# Minibinder design against a Verrucomicrobiota SLT domain protein

The target was the transglycosylase SLT domain-containing protein from Verrucomicrobiota bacterium.

Target sequence: MAQKNFGKQIAAAVEGTHYSVDHIYGIACQETAYFWLRLIDKLSAEDVCARCVLDASGDAPNTTRKAFPTDTKAFRNEYGNERTDPLIEEEANKTRVLRGYSRKNWVYKGYGLFQYDLQFIRVDPDFFFQKQWYCFDACLERVMRELRGTWARHGNIFEAIRAYNGAGHRAAVYAQNESRIRALPET

Starting minibinder: MEEEIFQLVVQYAKLAFEGKVGDPKEIVKKANKFISILRKKEMSDFEKNLLEILIAIRDHLEEILS

Predicted structure:
């Protein structure tokens, strides 16, 4: 197994919150297990985090995306080629090749083990441009920030974890979407 | 059954991330049970993905146990 210290970091992160370690493991599984399950014995934990560049929404056929960037063109229009091209070639295409997919000119929208969304780039640009999702602690800090916001919005542990209680269906839905793209090769 | 499979994936993740939690033999036993059930039915695309996940978990843990 890769590094054994993620559990301690997760336990520390949920301390004093309304969330448990199982909520955090559930989110990691829901978001990225379909990708890292086959790789975790072959890559370091850090390399697994680094390669969790996923989510072709807005660019892949038959997908839609409402949040900025709605697609790669929108991202490139705002940030230019110098900032866009590395996210395509050094990140999204590395993941695509590792998964057996052809290369594409797509910026992926989910970054790291918990899939921090690219929509936050305007307020959190360094997470993406400085590759902070390579670091588990940076990923964990962002998911805990999102969970704190969800709790503040709902004020009810049942409502705050409802998305997690459907995590099996969400993880399967994410895996199904990626498998459908792979099973239906691009023509 | 999908929720039970997700709970198994969570148990595997805890073993993988913590390195000393859970019983890999129990996880393999449960994975083999669900693999057998899924292979005996006509699977949706979703269920085919669940099967691939279960096989990956089982194979990884069997390698560690051997």
């Amino acid at each position: 197994m890769a590094q054994k210290n993620f559990g301690k970091q997760i336990a520390a992160a949920v301390e004093g919150t309304h969330y448990s370690v199982d909520h955090i493991y559930g989110i990691a599984c829901q978001e990225t297990a379909y990708f890292w399950l086959r790789l975790i014995d072959k890559l370091s934990a850090e390399d697994v985090c680094a390669r969790c560049v996923l989510d072709a929404s807005g660019d892949a056929p038959n997908t839609t995306r409402k949040a900025f960037p709605t697609d790669t063109k929108a991202f490139r229009n705002e940030y230019g080629n110098e900032r866009t091209d590395p996210l395509i070639e050094e990140e999204a295409n590395k993941t695509r090749v590792l998964r057996g997919y052809s290369r594409k000119n797509w910026v992926y929208k989910g970054y790291g083990l918990f899939q921090y969304d690219l929509q936050f780039i305007r307020v959190d640009p360094d997470f993406f441009f400085q590759k902070q999702w390579y670091c588990f602690d940076a990923c964990l800090e962002r998911v805990m920030r999102e969970l704190r916001g969800t709790w503040a919005r709902h004020g009810n542990i049942f409502e705050a974890i409802r998305a997690y209680n459907g995590a099996g269906h969400r993880a399967a839905v994410y895996a199904q979407n990626e498998s459908r793209i792979r099973a239906l090769p691009e023509t | 059954m999908e929720e039970e499979i997700f709970q198994l994936v969570v148990q595997y993740a805890k073993l993988a991330f913590e390195g000393k939690v859970g019983d890999p033999k129990e996880i393999v036993k449960k994975a083999n049970k669900f693999i057998s059930i899924l292979r005996k039915k006509e699977m949706s695309d979703f269920e085919k993905n669940l099967l691939e996940i279960l096989i990956a978990i089982r194979d990884h843990l069997e390698e560690i146990l051997s």

Nothing was measured in the lab; all structures and effects on binding were computed.

## Helix 1 and the surface around target Y25

What F6H, V10F and A13W did to predicted binding was weaken it. In the starting design, binder F6 rested on target G26, while V10 and A13 only brushed the surface around target Y25. The candidate had no reliable pose, possibly because that space could not take large rings.

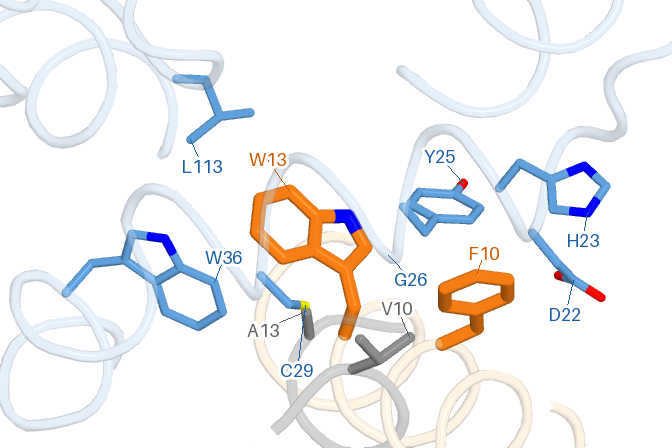
A13W and V10F near target D22, Y25, G26, C29 and W36, with old side chains gray, new ones orange and target residues blue. Only one of the repeated predictions is pictured each time, with dashes for its possible hydrogen bonds; the discussion ignores those that don't recur across predictions.

Binding was modelled for the F6L, V10L and E18D candidate, and the result was parity with the starting design, which was kept. In a shifted pose, binder L6 traded target G26 for F158, and L10 settled against target D22 and Y25. Binder D18 kept the hydrogen bond to target Y25 and added backbone bonds at target F6 and G7, suggesting that a shorter acid could serve here.

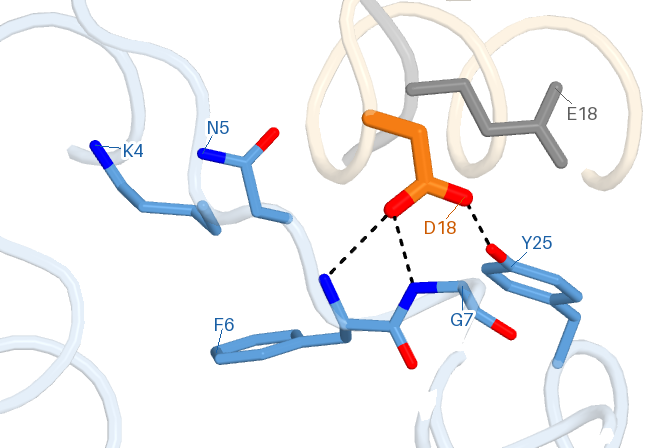
E18D beside target N5, F6, G7 and Y25.

F6V, A16V and F17N sent predicted affinity down, and no dependable pose emerged. Binder F17 had sat among target F6, Y25, W36, I40 and L113. A polar amide probably suited that hydrophobic pocket poorly, though the other edits may have contributed.

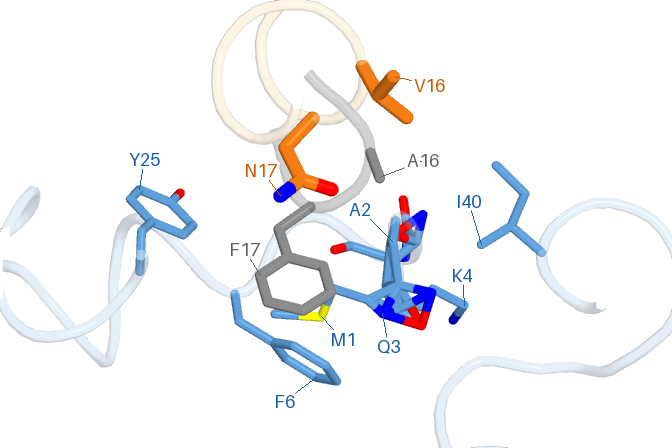
F17N and A16V near target M1, F6, Y25 and I40.

## Helices 1 and 3 along target C29 to R38

Following F46D, L50R and I53A, the target was predicted to be bound about as well as by the starting design, so the edits were dropped. Binder positions 46 and 50 had no lasting contact before or after, and 53 still only grazed target L37. The pose moved, pairing binder E2 with target R170 to no net benefit.

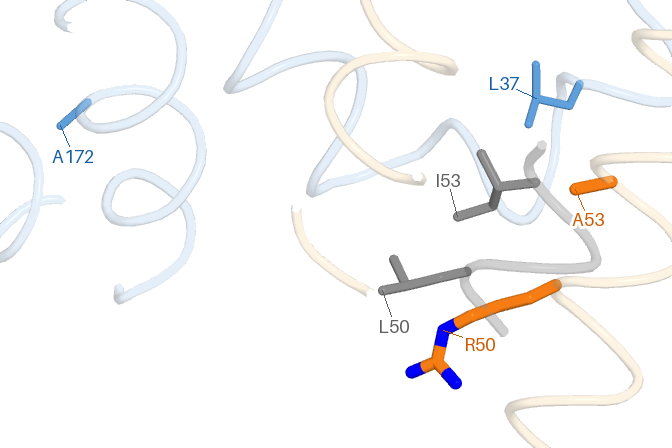
I53A and L50R with target L37 and A172.

The computed effect of A13L, K14F and F17V was to weaken binding, leaving no trustworthy pose. Binder K14 had formed a salt bridge with target D22, which phenylalanine cannot make. Valine may also have underfilled the pocket around binder position 17, while leucine may have crowded position 13.

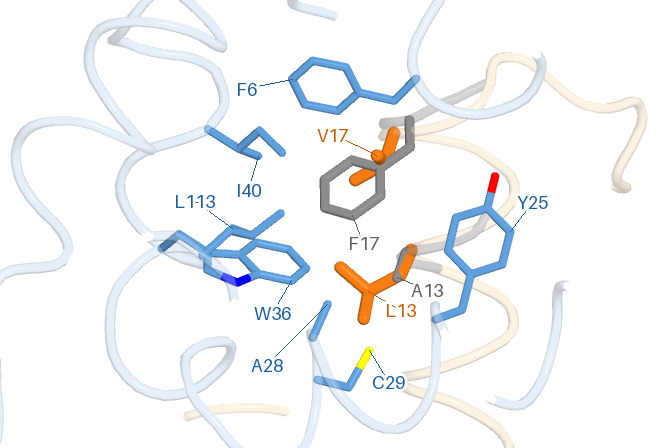
F17V and A13L, laid onto the earlier design's pose, near target F6, Y25, W36 and I40.

For the E52D, I53Q and L61E candidate, predicted binding came out level with the starting design, which stayed. As the pose shifted, binder D52 came to skim target Y34 and R38, Q53 moved from target L37 to A33, and position 61 lost its faint touch on target M1. These peripheral positions seemed to tolerate polar side chains.

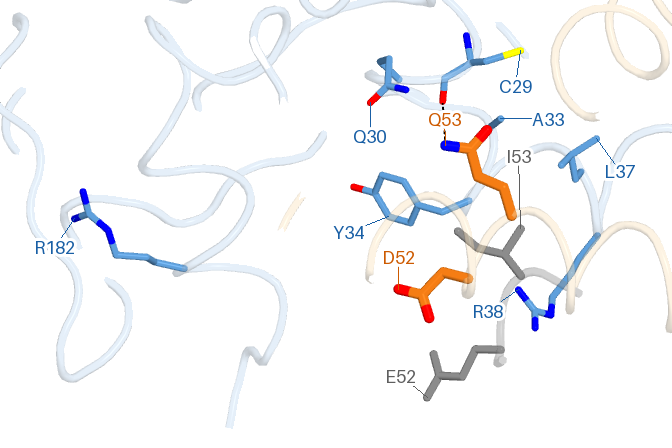
I53Q and E52D near target A33, Y34, L37 and R38.

K14E, E52H and E63H lowered predicted affinity, and the complex could not be placed with confidence. Binder E52 and E63 had made no stable contact. The likelier cause was K14E, which replaced the positive partner of target D22 with a repelling charge.

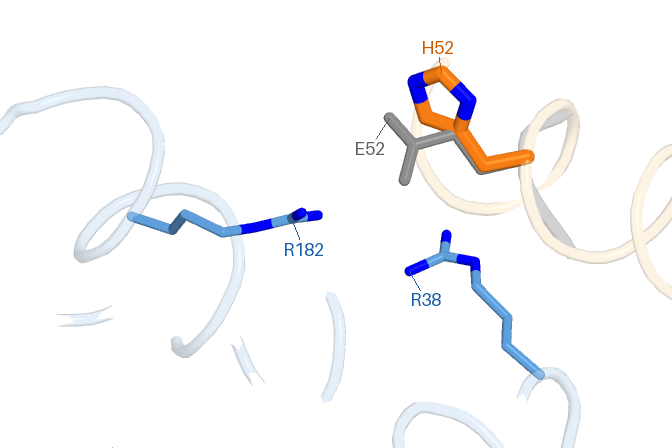
E52H, laid onto the earlier design's pose, with target R38 and R182.

After V9M, L50F and I53V, the target was expected to be bound far better than by the starting design, and this candidate became the best design so far. Binder M9 extended the contact with target C29 to Q30, F50 met Q30 where leucine had made no lasting contact, and V53 moved from target L37 to brush C29 and Q30. The new pose also brought binder F6 onto target I161 and binder F46 onto target N165. Covering Q30 with larger nonpolar groups plausibly helped, but no edit was tested alone.

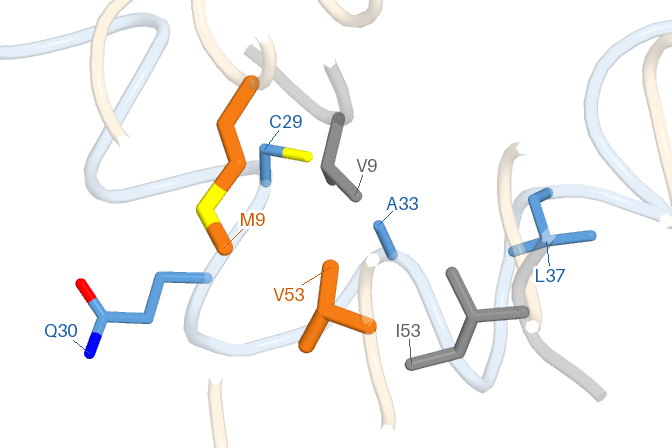
V9M and I53V beside target C29, Q30, A33 and L37.

## Contacts near the target's N-terminus, L37 and R162

What F17V, E52F and H60L did to modelled binding was weaken it sharply against the best design so far, with no reliable pose. Binder E52 had been free of steady contacts, but F17 had filled its hydrophobic pocket and H60 had hydrogen-bonded to the backbone of target L37. Valine offered less bulk for the pocket, and leucine's side chain could not form that bond.

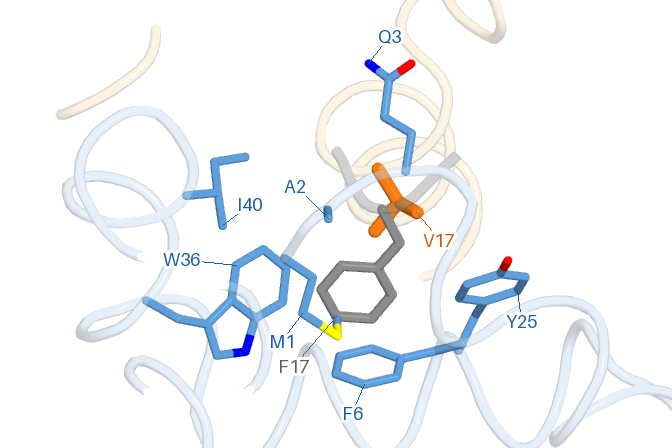
F17V near target F6, Y25, W36 and I40.

The E2K, Q7N and V10F candidate showed a large predicted loss relative to the best design so far and found no convincing pose. Binder Q7 had only grazed target D22, but E2K put a like charge where a salt bridge to target R162 had been. Phenylalanine at binder position 10, where valine lay against D22, may again have been too large.

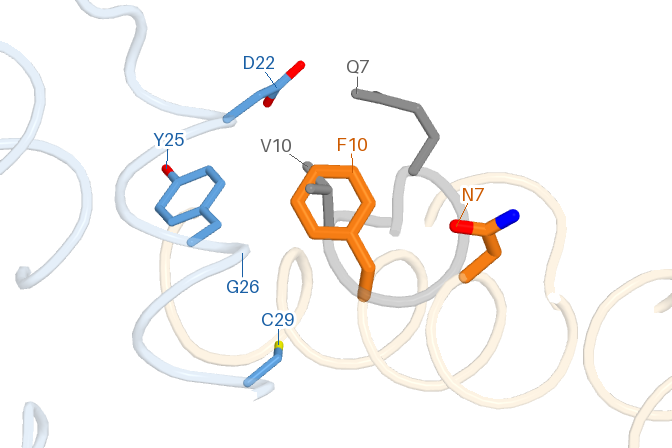
V10F and Q7N near target D22, Y25, G26 and C29.

F6L, M9A and E18K brought predicted affinity steeply down, and the pose became uncertain. Binder F6 had covered target H23, G26 and I161, though leucine had been tolerated there in an earlier pose. That pointed more toward M9A, too short to cover target C29 and Q30, or E18K, which removed the acid that accepted hydrogen bonds from target Y25 and the G7 backbone.

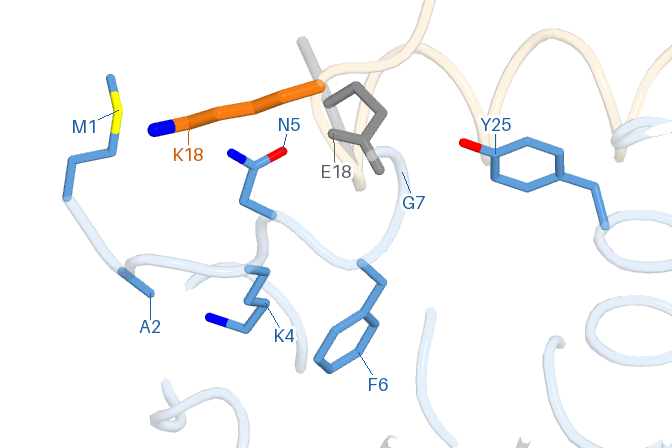
E18K beside target N5, F6, G7 and Y25.

With E2D, E52I and H60D, the target was predicted to be bound far worse than by the best design so far. Binder D2 retained the salt bridge to target R162, and I52 gained packing on target Y174 and N177. Binder D60 still touched target L37 but lost the backbone hydrogen bond. These modest changes did not fully explain so large a drop.

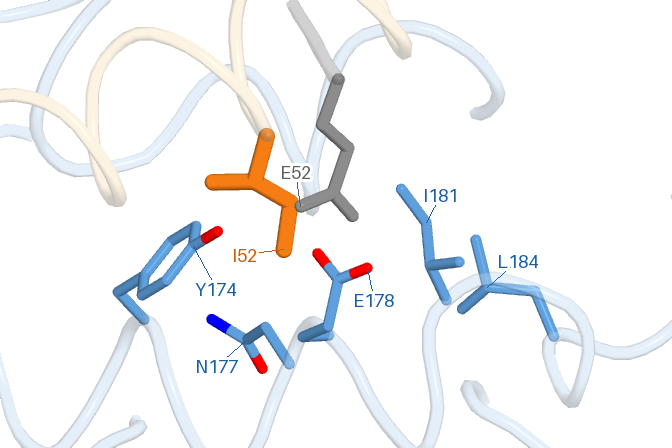
I52, introduced by E52I, near target Y174, N177 and I181.

## Target Q30 and the helices from F158 to H169

L15M, S44D and F46Y strengthened predicted binding and were carried forward as the best design so far. Binder Y46 spread from target N165 onto R162 and G166, a polar surface that may suit a ring bearing a hydroxyl. Two previously unengaged binder positions also joined in: M15 met target M1, and D44, in a loop, edged toward the positive charge of target R162.

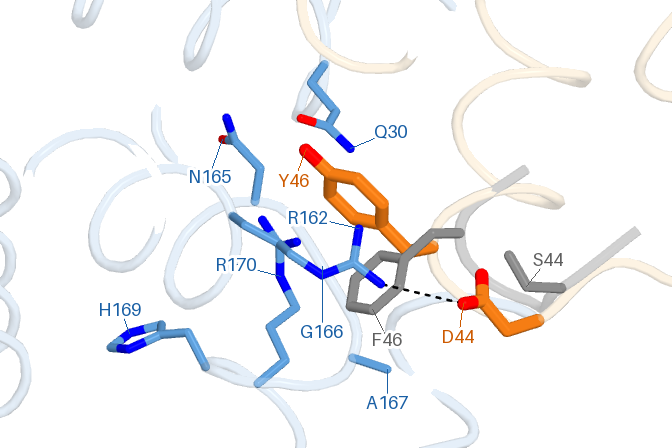
F46Y and S44D near target Q30, R162, N165 and G166.

Modelling the M9I, F34Y and H60D candidate gave a large loss in binding relative to the best design so far. Binder I9 held target C29 but no longer reached Q30, and position 34, in helix 2, stayed off the interface. Binder D60 lost the hydrogen bond to target L37 and most of its packing on L37 and R38. The salt bridge from binder E63 to target R38 and the packing of binder Y12 on target W36 also disappeared. H60D had now featured in two steep declines, making it a suspect.

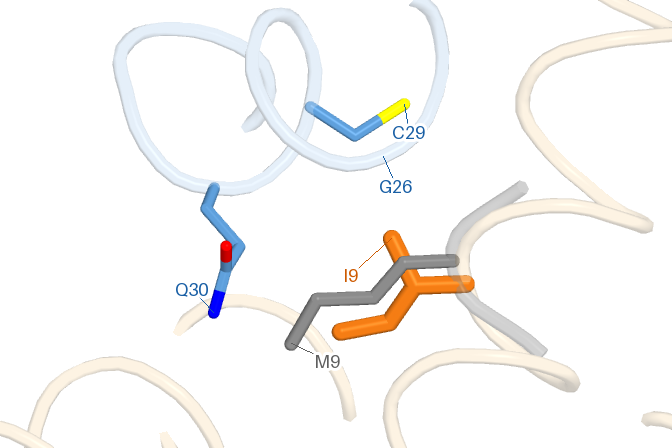
M9I beside target G26, C29 and Q30.

M9F, F17I and D45W moved predicted affinity up, and the candidate became the best design so far. Binder F9 kept both target C29 and Q30, while W45 lay across target N165, G166 and H169, where aspartate had made no lasting contact. Binder I17 gave up target A28 and L113 but held the rest of the pocket, added packing on target K4 and kept its backbone hydrogen bond there, so a ring was evidently not essential. Binder F6 also reached target I27 and F158.

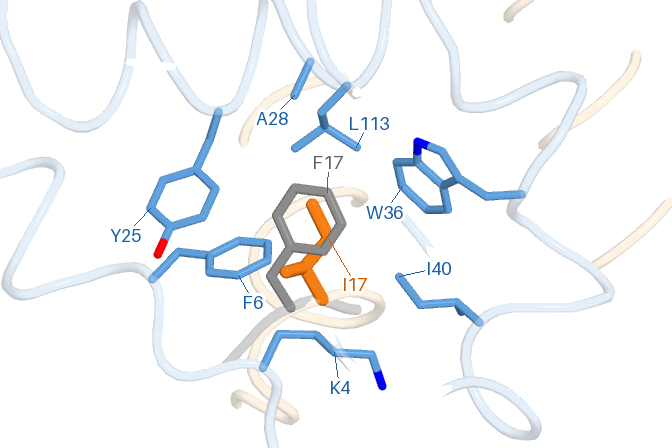
F17I among target K4, F6, Y25, W36 and I40.

Following F6Y, G19A and V53Q, the target was expected to be bound worse than by the best design so far. Binder Y6 kept most of its packing and hydrogen-bonded to the backbone of target H23 and I27. Binder Q53, replacing a lightly touching valine, bonded to the backbone of target Q30 and Y34, and loop residue A19 met target M1. The added contacts did not account for the decline; burying polar groups in this pose may have cost more than their bonds returned.

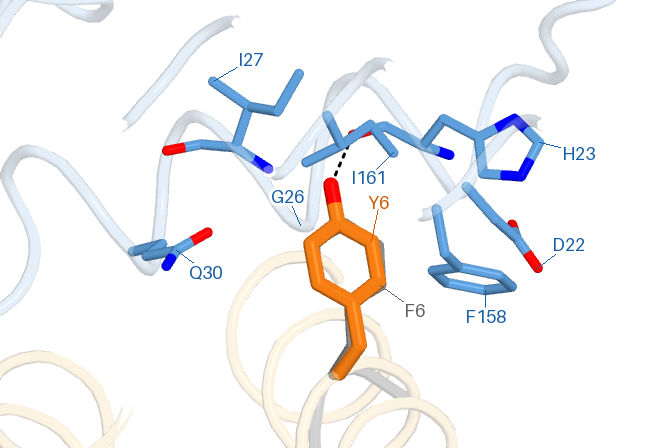
F6Y near target H23, G26, I27, F158 and I161.

## What the target wanted from a binder

The best design overall carried V9F, L15M, F17I, S44D, D45W, F46Y, L50F and I53V. It had a confidently modelled interface and was predicted to bind far better than the start.

Final sequence: MEEEIFQLFVQYAKMAIEGKVGDPKEIVKKANKFISILRKKEMDWYEKNFLEVLIAIRDHLEEILS

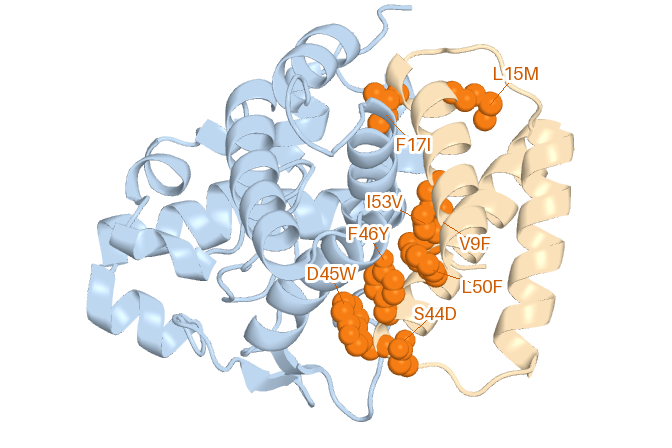
The whole final complex, with the target pale blue, the binder pale orange and side chains that differ from the start as orange spheres.

Since edits always came in groups, each preference was an inference. On binder helix 1, the predictions favored phenylalanine at 6 against target G26, F158 and I161, methionine or phenylalanine at 9 across target C29 and Q30, and isoleucine or phenylalanine at 17 among target F6, Y25, W36 and I40. On helix 3, they favored aromatic side chains at 45, 46 and 50, covering target Q30 and the stretch from R162 to H169.

Around this core, the favored design kept binder K14 against target D22, an acid at 18 for target Y25 and the nearby backbone, and H60 on target L37 and R38. Acids at binder 2 and 44 faced target R162, while those at 52 and 63 faced target R182 and R38.

The predictions argued against bulky residues at binder 13, phenylalanine at 10, valine or asparagine at 17, reversing the charge at 2, 14 or 18, and putting aspartate or leucine in place of H60.